Designing a minibinder for a DUF4402 protein

The target is a DUF4402 domain-containing protein from unclassified Gemmatimonadota.

Target sequence: MSRPRLVAVLLLGLLVPRPGLSQGVGGSVGIDANVIGPVLTITTLSNLNFGSVPKGVATTVQPTAAGAGAWQIQGSKNANVTITFVLPALLTNIQALPGSTMPVSFGATSARWNRATNNVAGATAFDPSGGTTGKLGPPANPYIYLWIGGTVTPAATAKPGVYTGTIIVTIAYL

Starting binder sequence: MRIEDMRNREQYYEIKDGKKVFYMKDGDGYLRFDPDLNRFVPEKKEVVDELARSGKLRPYTFEMPI

Modelled complex:
């Protein structure tokens, strides 16, 4: 239960003229509170899903496809943010047998982002391994929409079953 | 974690009384989210340092299963 007394002190400091050499009323203008808007949040709209993947056949989900992963990011209107990922290199068979994996990869256009509206067709493509800078929408739609696809490359000898992995996203105000 | 591991303007949190309390580094200073004001406000470095050193401070990240 702590209240930020520093905020109150800063406001009172604007009212107190500095002693010394300064003259006139212009001596303390330009003090900005060191504040940032609301917590950046992200909601998963859909998981990245490759569907049924034949062994020995590479399968690509485009970020514009129904199987693409998708998120809605919300935060301070008009703010610039960084979007970064930790991407898996392998999906693992849930049967927990050792060595049951398949490669997953992400290319130069595997992700897309769009300001304000859920419009993947108009969105900007980027390489998710490098992340990107995005901009939250205006007051009526303070969002970024984010999509991700990728490619799985199962071996011809891949064991049947469900393969899983995890994408981690970090969002930060600039 | 160490306070030096905090990345600028990234969100971190502790669990206090069953709720997330958010923090961030902002340049040379530190911030805590005030839910009553709905914004981040200044916080003392020693408070954030103690949370980091005690292992209570966690990065706020989002996961998507594939």
């Amino acid at each position: 239960m702590s209240r930020p007394r520093l905020v109150a002190v800063l406001l009172l400091g604007l009212l107190v003229p500095r002693p010394g050499l300064s003259q006139g009323v212009g001596g303390s203008v330009g003090i900005d509170a060191n504040v940032i808007g609301p917590v950046l949040t992200i909601t998963t709209l859909s998981n990245l899903n490759f569907g049924s993947v034949p062994k020995g056949v590479a399968t690509t989900v485009q970020p514009t496809a129904a199987g693409a992963g998708a998120w809605q990011i919300q935060g301070s209107k008009n703010a610039n943010v960084t979007i970064t990922f930790v991407l898996p290199a392998l999906l693992t068979n849930i049967q927990a047998l050792p060595g049951s994996t398949m490669p997953v990869s992400f290319g130069a256009t595997s992700a897309r982002w769009n300001r304000a509206t859920n419009n993947v067709a108009g969105a900007t493509a980027f390489d998710p391994s490098g992340g990107t800078t995005g901009k939250l929408g205006p007051p009526a739609n303070p969002y970024i929409y984010l999509w991700i696809g990728g490619t799985v490359t199962p071996a011809a000898t891949a064991k049947p079953g469900v393969y899983t992995g995890t994408i981690i996203v970090t969002i930060a105000y600039l | 974690m160490r306070i030096e591991d905090m990345r600028n303007r990234e969100q971190y949190y502790e669990i206090k009384d069953g709720k997330k309390v958010f923090y961030m580094k902002d340049g040379d200073g530190y911030l805590r989210f005030d839910p009553d004001l709905n914004r981040f406000v200044p916080e003392k470095k020693e408070v954030v340092d103690e949370l980091a050193r005690s292992g209570k401070l966690r990065p706020y990240t989002f996961e998507m299963p594939i």

All structures and binding effects here are computed, not measured, and may be mistaken.

Round 1. What does R9L+L31K do to the starting binder, our first reference?

Result: Predicted binding is weaker. In the reference, binder R9 and L31 both lie against target I36, and R9 hydrogen-bonds to the backbone of target L174. The variant cannot be placed reliably, but leucine has no side-chain hydrogen-bond donor and lysine brings charge to a hydrophobic contact, so either could be responsible.

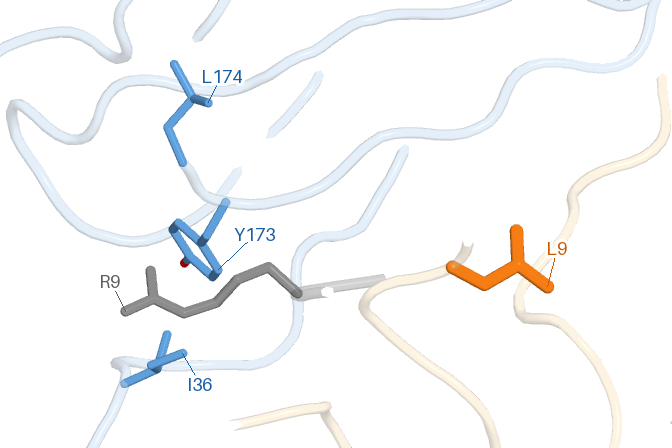
R9L overlaid on the reference pose, with the old side chain gray, the new one orange and target I36, Y173 and L174 blue. The close-ups each come from a single predicted structure, whose polar contacts are dashed; the text follows the consensus of the predictions, so the two can differ.

Round 2. How does R32K+D34E in the binder's third strand compare?

Result: It ranks about the same, so the reference stays. Both substitutions conserve charge, and neither position holds a steady target contact before or after. Binder N38 gains contact with target P38, without evident benefit.

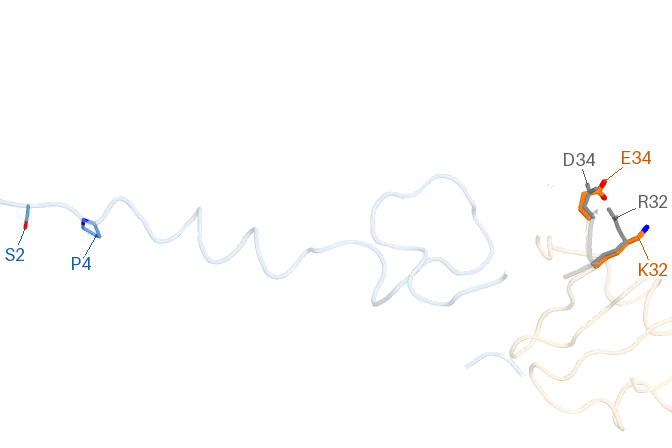
R32K+D34E, with target S2 and P4.

Round 3. What follows from F40T+P42V in the fourth strand?

Result: This is a poorer predicted binder, with an uncertain position on the target. Binder F40 normally covers target I36 and V39 and pairs backbones with I36, while binder P42 has no lasting contact. Threonine may be too small for that patch, or replacing proline may alter the strand.

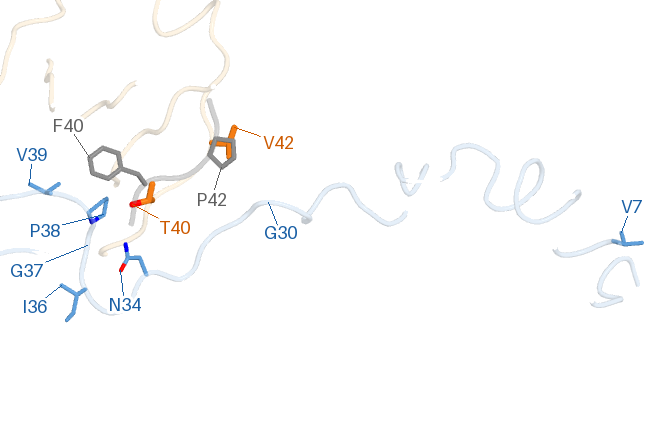
F40T+P42V, with target I36, G37, P38 and V39.

Round 4. How does M24Q+I66V fare?

Result: It ranks worse, and no dependable complex emerges. In the reference, binder M24 touches target I36, and binder I66 sits in a hydrophobic pocket lined by target L48, F50, P88, L91 and I167. Glutamine is more polar and valine is shorter, so packing could suffer at either site.

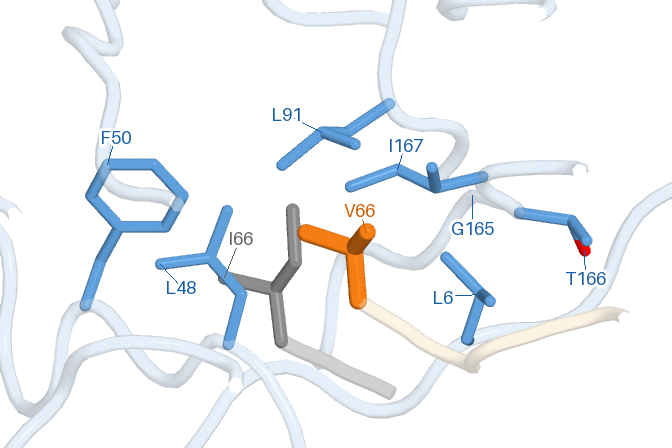
I66V, with target L48, F50, L91 and I167.

Round 5. What happens with R9K+R39W?

Result: The variant is less likely to bind, by the model, and its placement is unclear. Lysine keeps the charge of binder R9 but may not reproduce its bond to target L174. Bulky tryptophan may also fit poorly where binder R39 meets target V35 and G37.

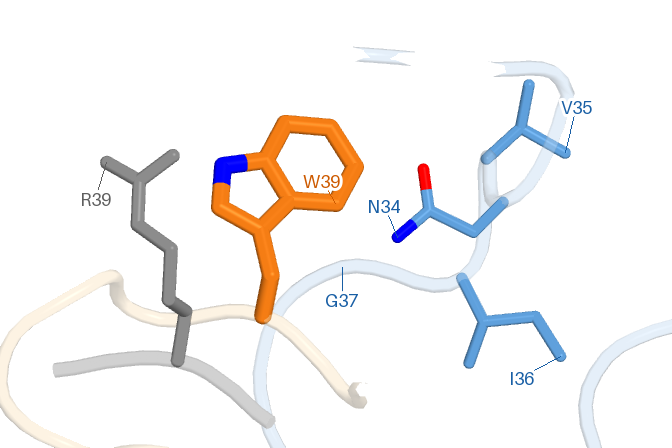
R39W, with target N34, V35, I36 and G37.

Round 6. What is the effect of R9F+P65S?

Result: Predicted binding weakens, leaving no trustworthy arrangement to inspect. Phenylalanine cannot supply the side-chain hydrogen bonds of binder R9, and serine removes the rigid ring that binder P65 rests against target N47. Either loss may matter.

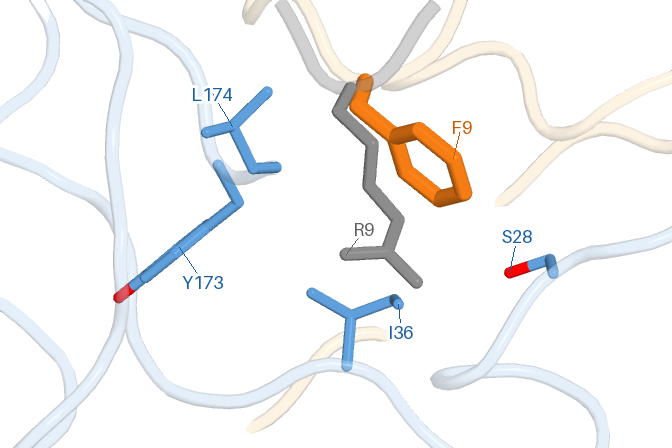
R9F, with target I36, Y173 and L174.

Round 7. Where does D26Q+I66H rank?

Result: It ranks far worse and finds no convincing fit. Binder D26 only grazes target I36, whereas binder I66 occupies the hydrophobic pocket. A polar histidine ring there is the likelier cause, though the pair does not isolate it.

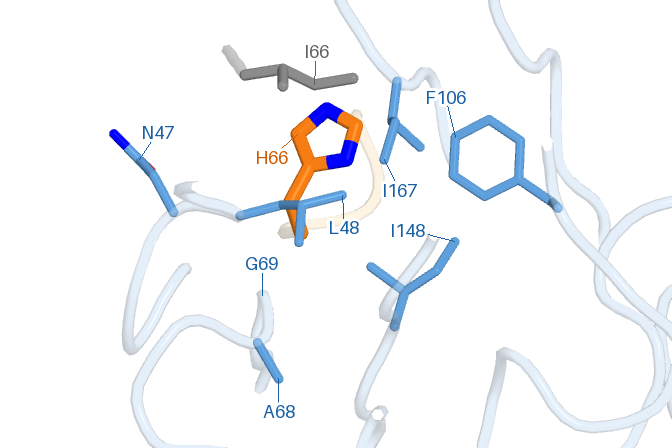
I66H overlaid on the reference pose, with target N47, L48, F106 and I167.

Round 8. Does D5E+V21I change the prediction?

Result: Predicted binding is essentially unchanged, and the starting design remains the reference. Each side chain grows by one carbon and keeps its character, and neither position steadily engages the target in either design.

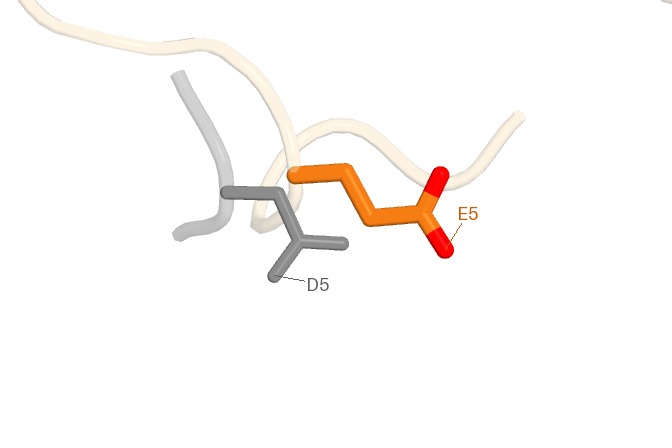
D5E, with no target residue close enough to draw.

Round 9. What does F40Y+F62S do?

Result: It gives a far better predicted binder, which becomes the reference. Binder Y40 keeps phenylalanine's contacts with target I36 and V39. Binder S62 gives up the old ring's contact with target T41, but still touches target I42, keeps the backbone pairing with target V169 and adds a hydrogen bond to target W71.

Binder Y60 now lies against target T41 and bonds to the backbone of target I42. The small serine plausibly offers a polar partner while making room for Y60, although F40Y may share the credit.

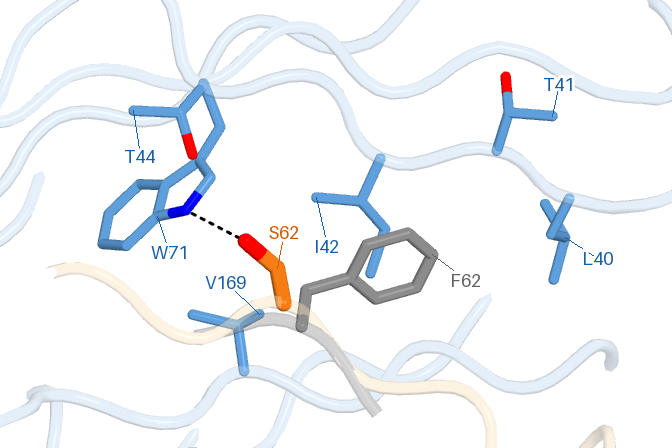
F62S, with target T41, I42, T44, W71 and V169.

Round 10. How does E63Y+M64P in the fifth strand compare with this reference?

Result: Predicted binding is far weaker, and the bound geometry is uncertain. In the reference, binder E63 touches target T166, while binder M64 nestles among target residues including L48 and W71 and pairs backbones with target I167. Proline lacks both methionine's reach and a backbone NH, so it probably disrupts this strand. Tyrosine's part is unknown.

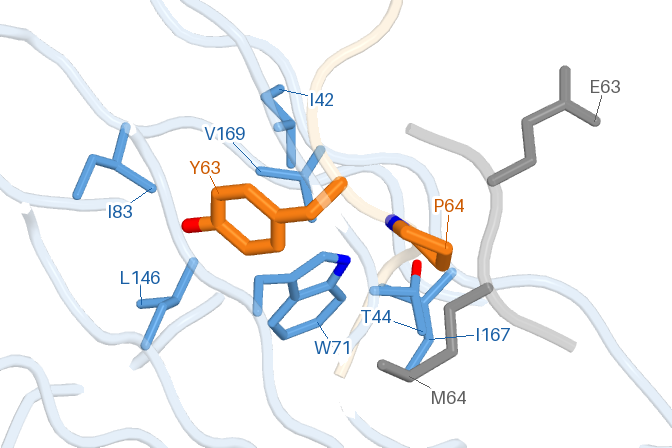
E63Y+M64P overlaid on the reference pose, with target I42, W71, I167 and V169.

Round 11. What comes of Q11F+L31S?

Result: By the model, this variant is much less likely to bind, and it has no clear placement. Binder Q11 touches target V39 and L40 and hydrogen-bonds to the latter's backbone, which a phenylalanine side chain cannot do. Serine may also leave target I36 less covered than binder L31 does.

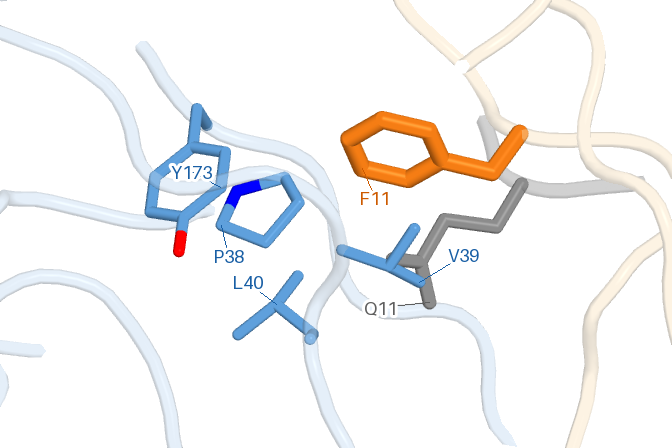
Q11F, with target P38, V39, L40 and Y173.

Round 12. What about M24V+I66K?

Result: It is a far poorer predicted binder, without a reliable complex. Burying lysine's charge in the pocket that holds binder I66 would probably be costly, and valine may not reach target I36 as binder M24 does.

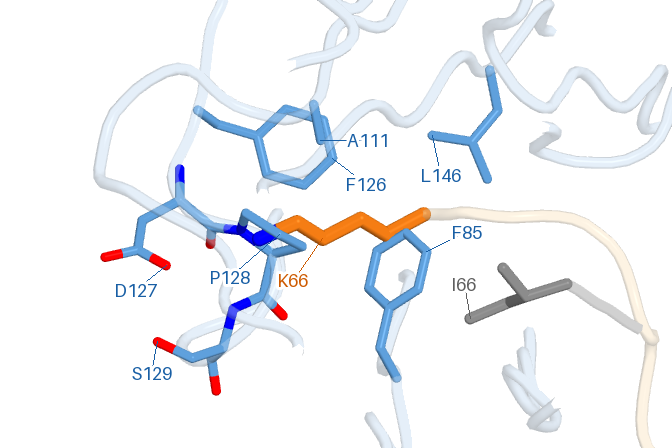
I66K overlaid on the reference pose, with target F85, F126 and L146.

Round 13. How does the design respond to R39F+I66Y?

Result: It ranks far worse. Binder F39 rests on target V35, which arginine only brushes, and binder Y66 keeps the pocket contacts while reaching target V104 and T166. However, binder L31 loses contact with target I36, and binder M64 loses its packing against target I167. The rings may push neighbouring residues out of place, so added contacts need not mean a better fit.

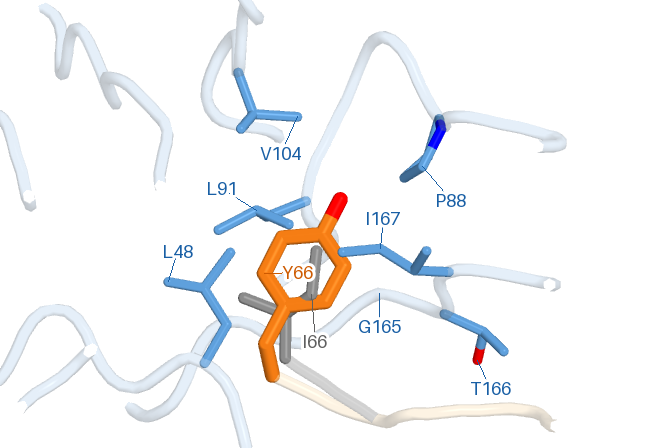
I66Y, with target L48, P88, L91, V104 and I167.

Round 14. What does F33K+E63N bring?

Result: Predicted binding is much weaker, and the model cannot settle the binder's position. Lysine may be a poor replacement for the ring of binder F33 against target P38 and V39. Asparagine also shortens and neutralizes binder E63 beside target T166.

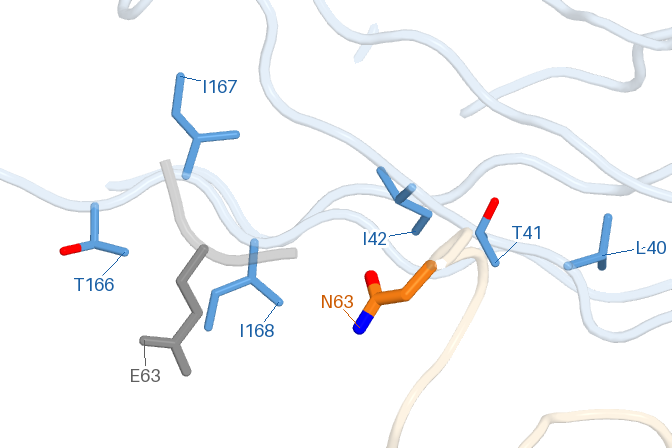
E63N overlaid on the reference pose, with target T166, I167 and I168.

Round 15. How does D26N+N38D fare?

Result: It ranks better and is carried forward as the reference. Binder N26 skims target I36 just as aspartate does. Binder D38 sits against target P38, which asparagine only brushes. The pair also relocates a negative charge, but these small contact changes do not clearly explain the gain.

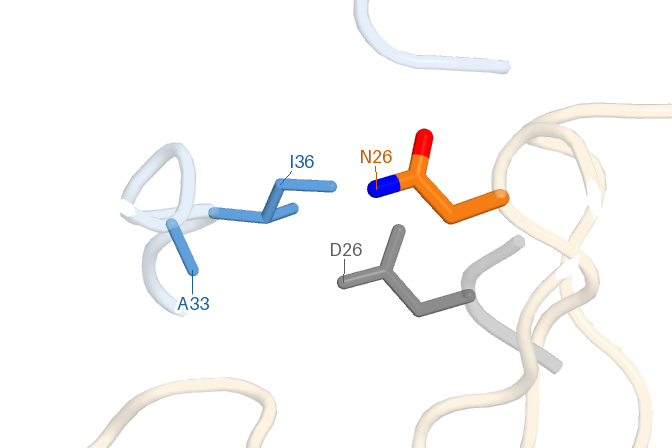
D26N, with target A33 and I36.

Round 16. What happens with F33H+R39E?

Result: Predicted binding is stronger, and both substitutions are kept. Binder H33 preserves a ring against target P38 and V39, which may be why it is accepted where lysine was not. Binder E39 touches target V35 as arginine does, despite the opposite charge. Binder Y40 loses contact with target V39, so the contacts leave the improvement unexplained.

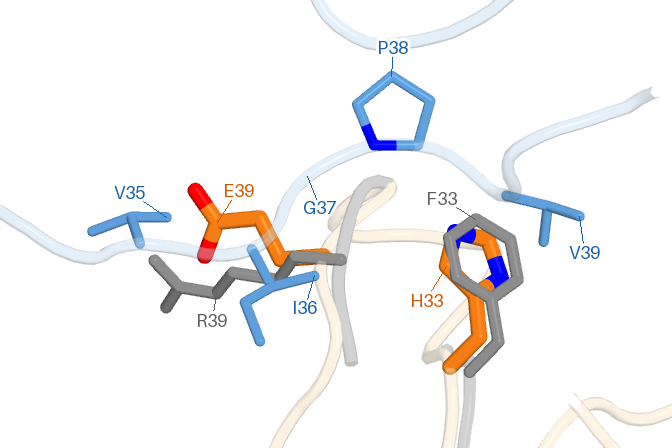
F33H+R39E, with target V35, P38 and V39.

The best design carries D26N+F33H+N38D+R39E+F40Y+F62S. It ranks far better than the start, and its interface is predicted with confidence.

Final binder sequence: MRIEDMRNREQYYEIKDGKKVFYMKNGDGYLRHDPDLDEYVPEKKEVVDELARSGKLRPYTSEMPI

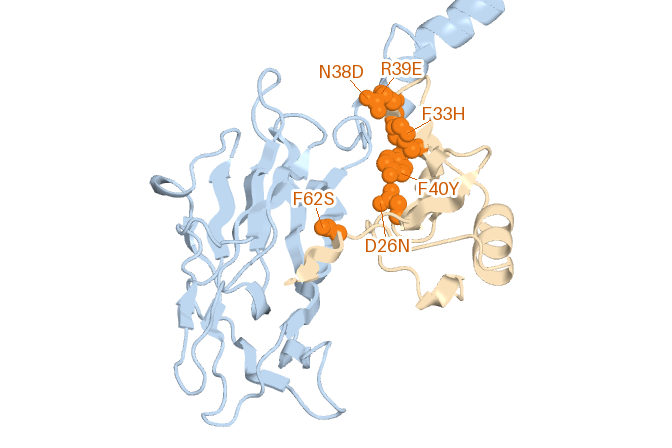
The final complex, with the target pale blue, the binder pale orange and side chains that differ from the start as orange spheres.

The predictions favor a binder whose last strand pairs with the target's backbone, joining binder positions 62, 64 and 66 to target V169, I167 and G165. They favor small, polar serine at 62, bonding to target T44 and W71, flexible methionine at 64, and isoleucine at 66 in the hydrophobic pocket. Binder Y60 extends this contact over target T41 and I42.

Around the target loop from V35 to L40, the favored binder has hydrophobic M24, rings at 33 and 40, and acidic residues at 38 and 39. Binder R9 and Q11 supply hydrogen bonds to the target's backbone.

The predictions argue against proline at binder position 64, smaller, polar or bulkier residues at 66, losing the rings at 33 and 40, polar residues at 31, and replacing R9, Q11 or M24. Because every substitution comes paired with another, each single-position preference remains an inference.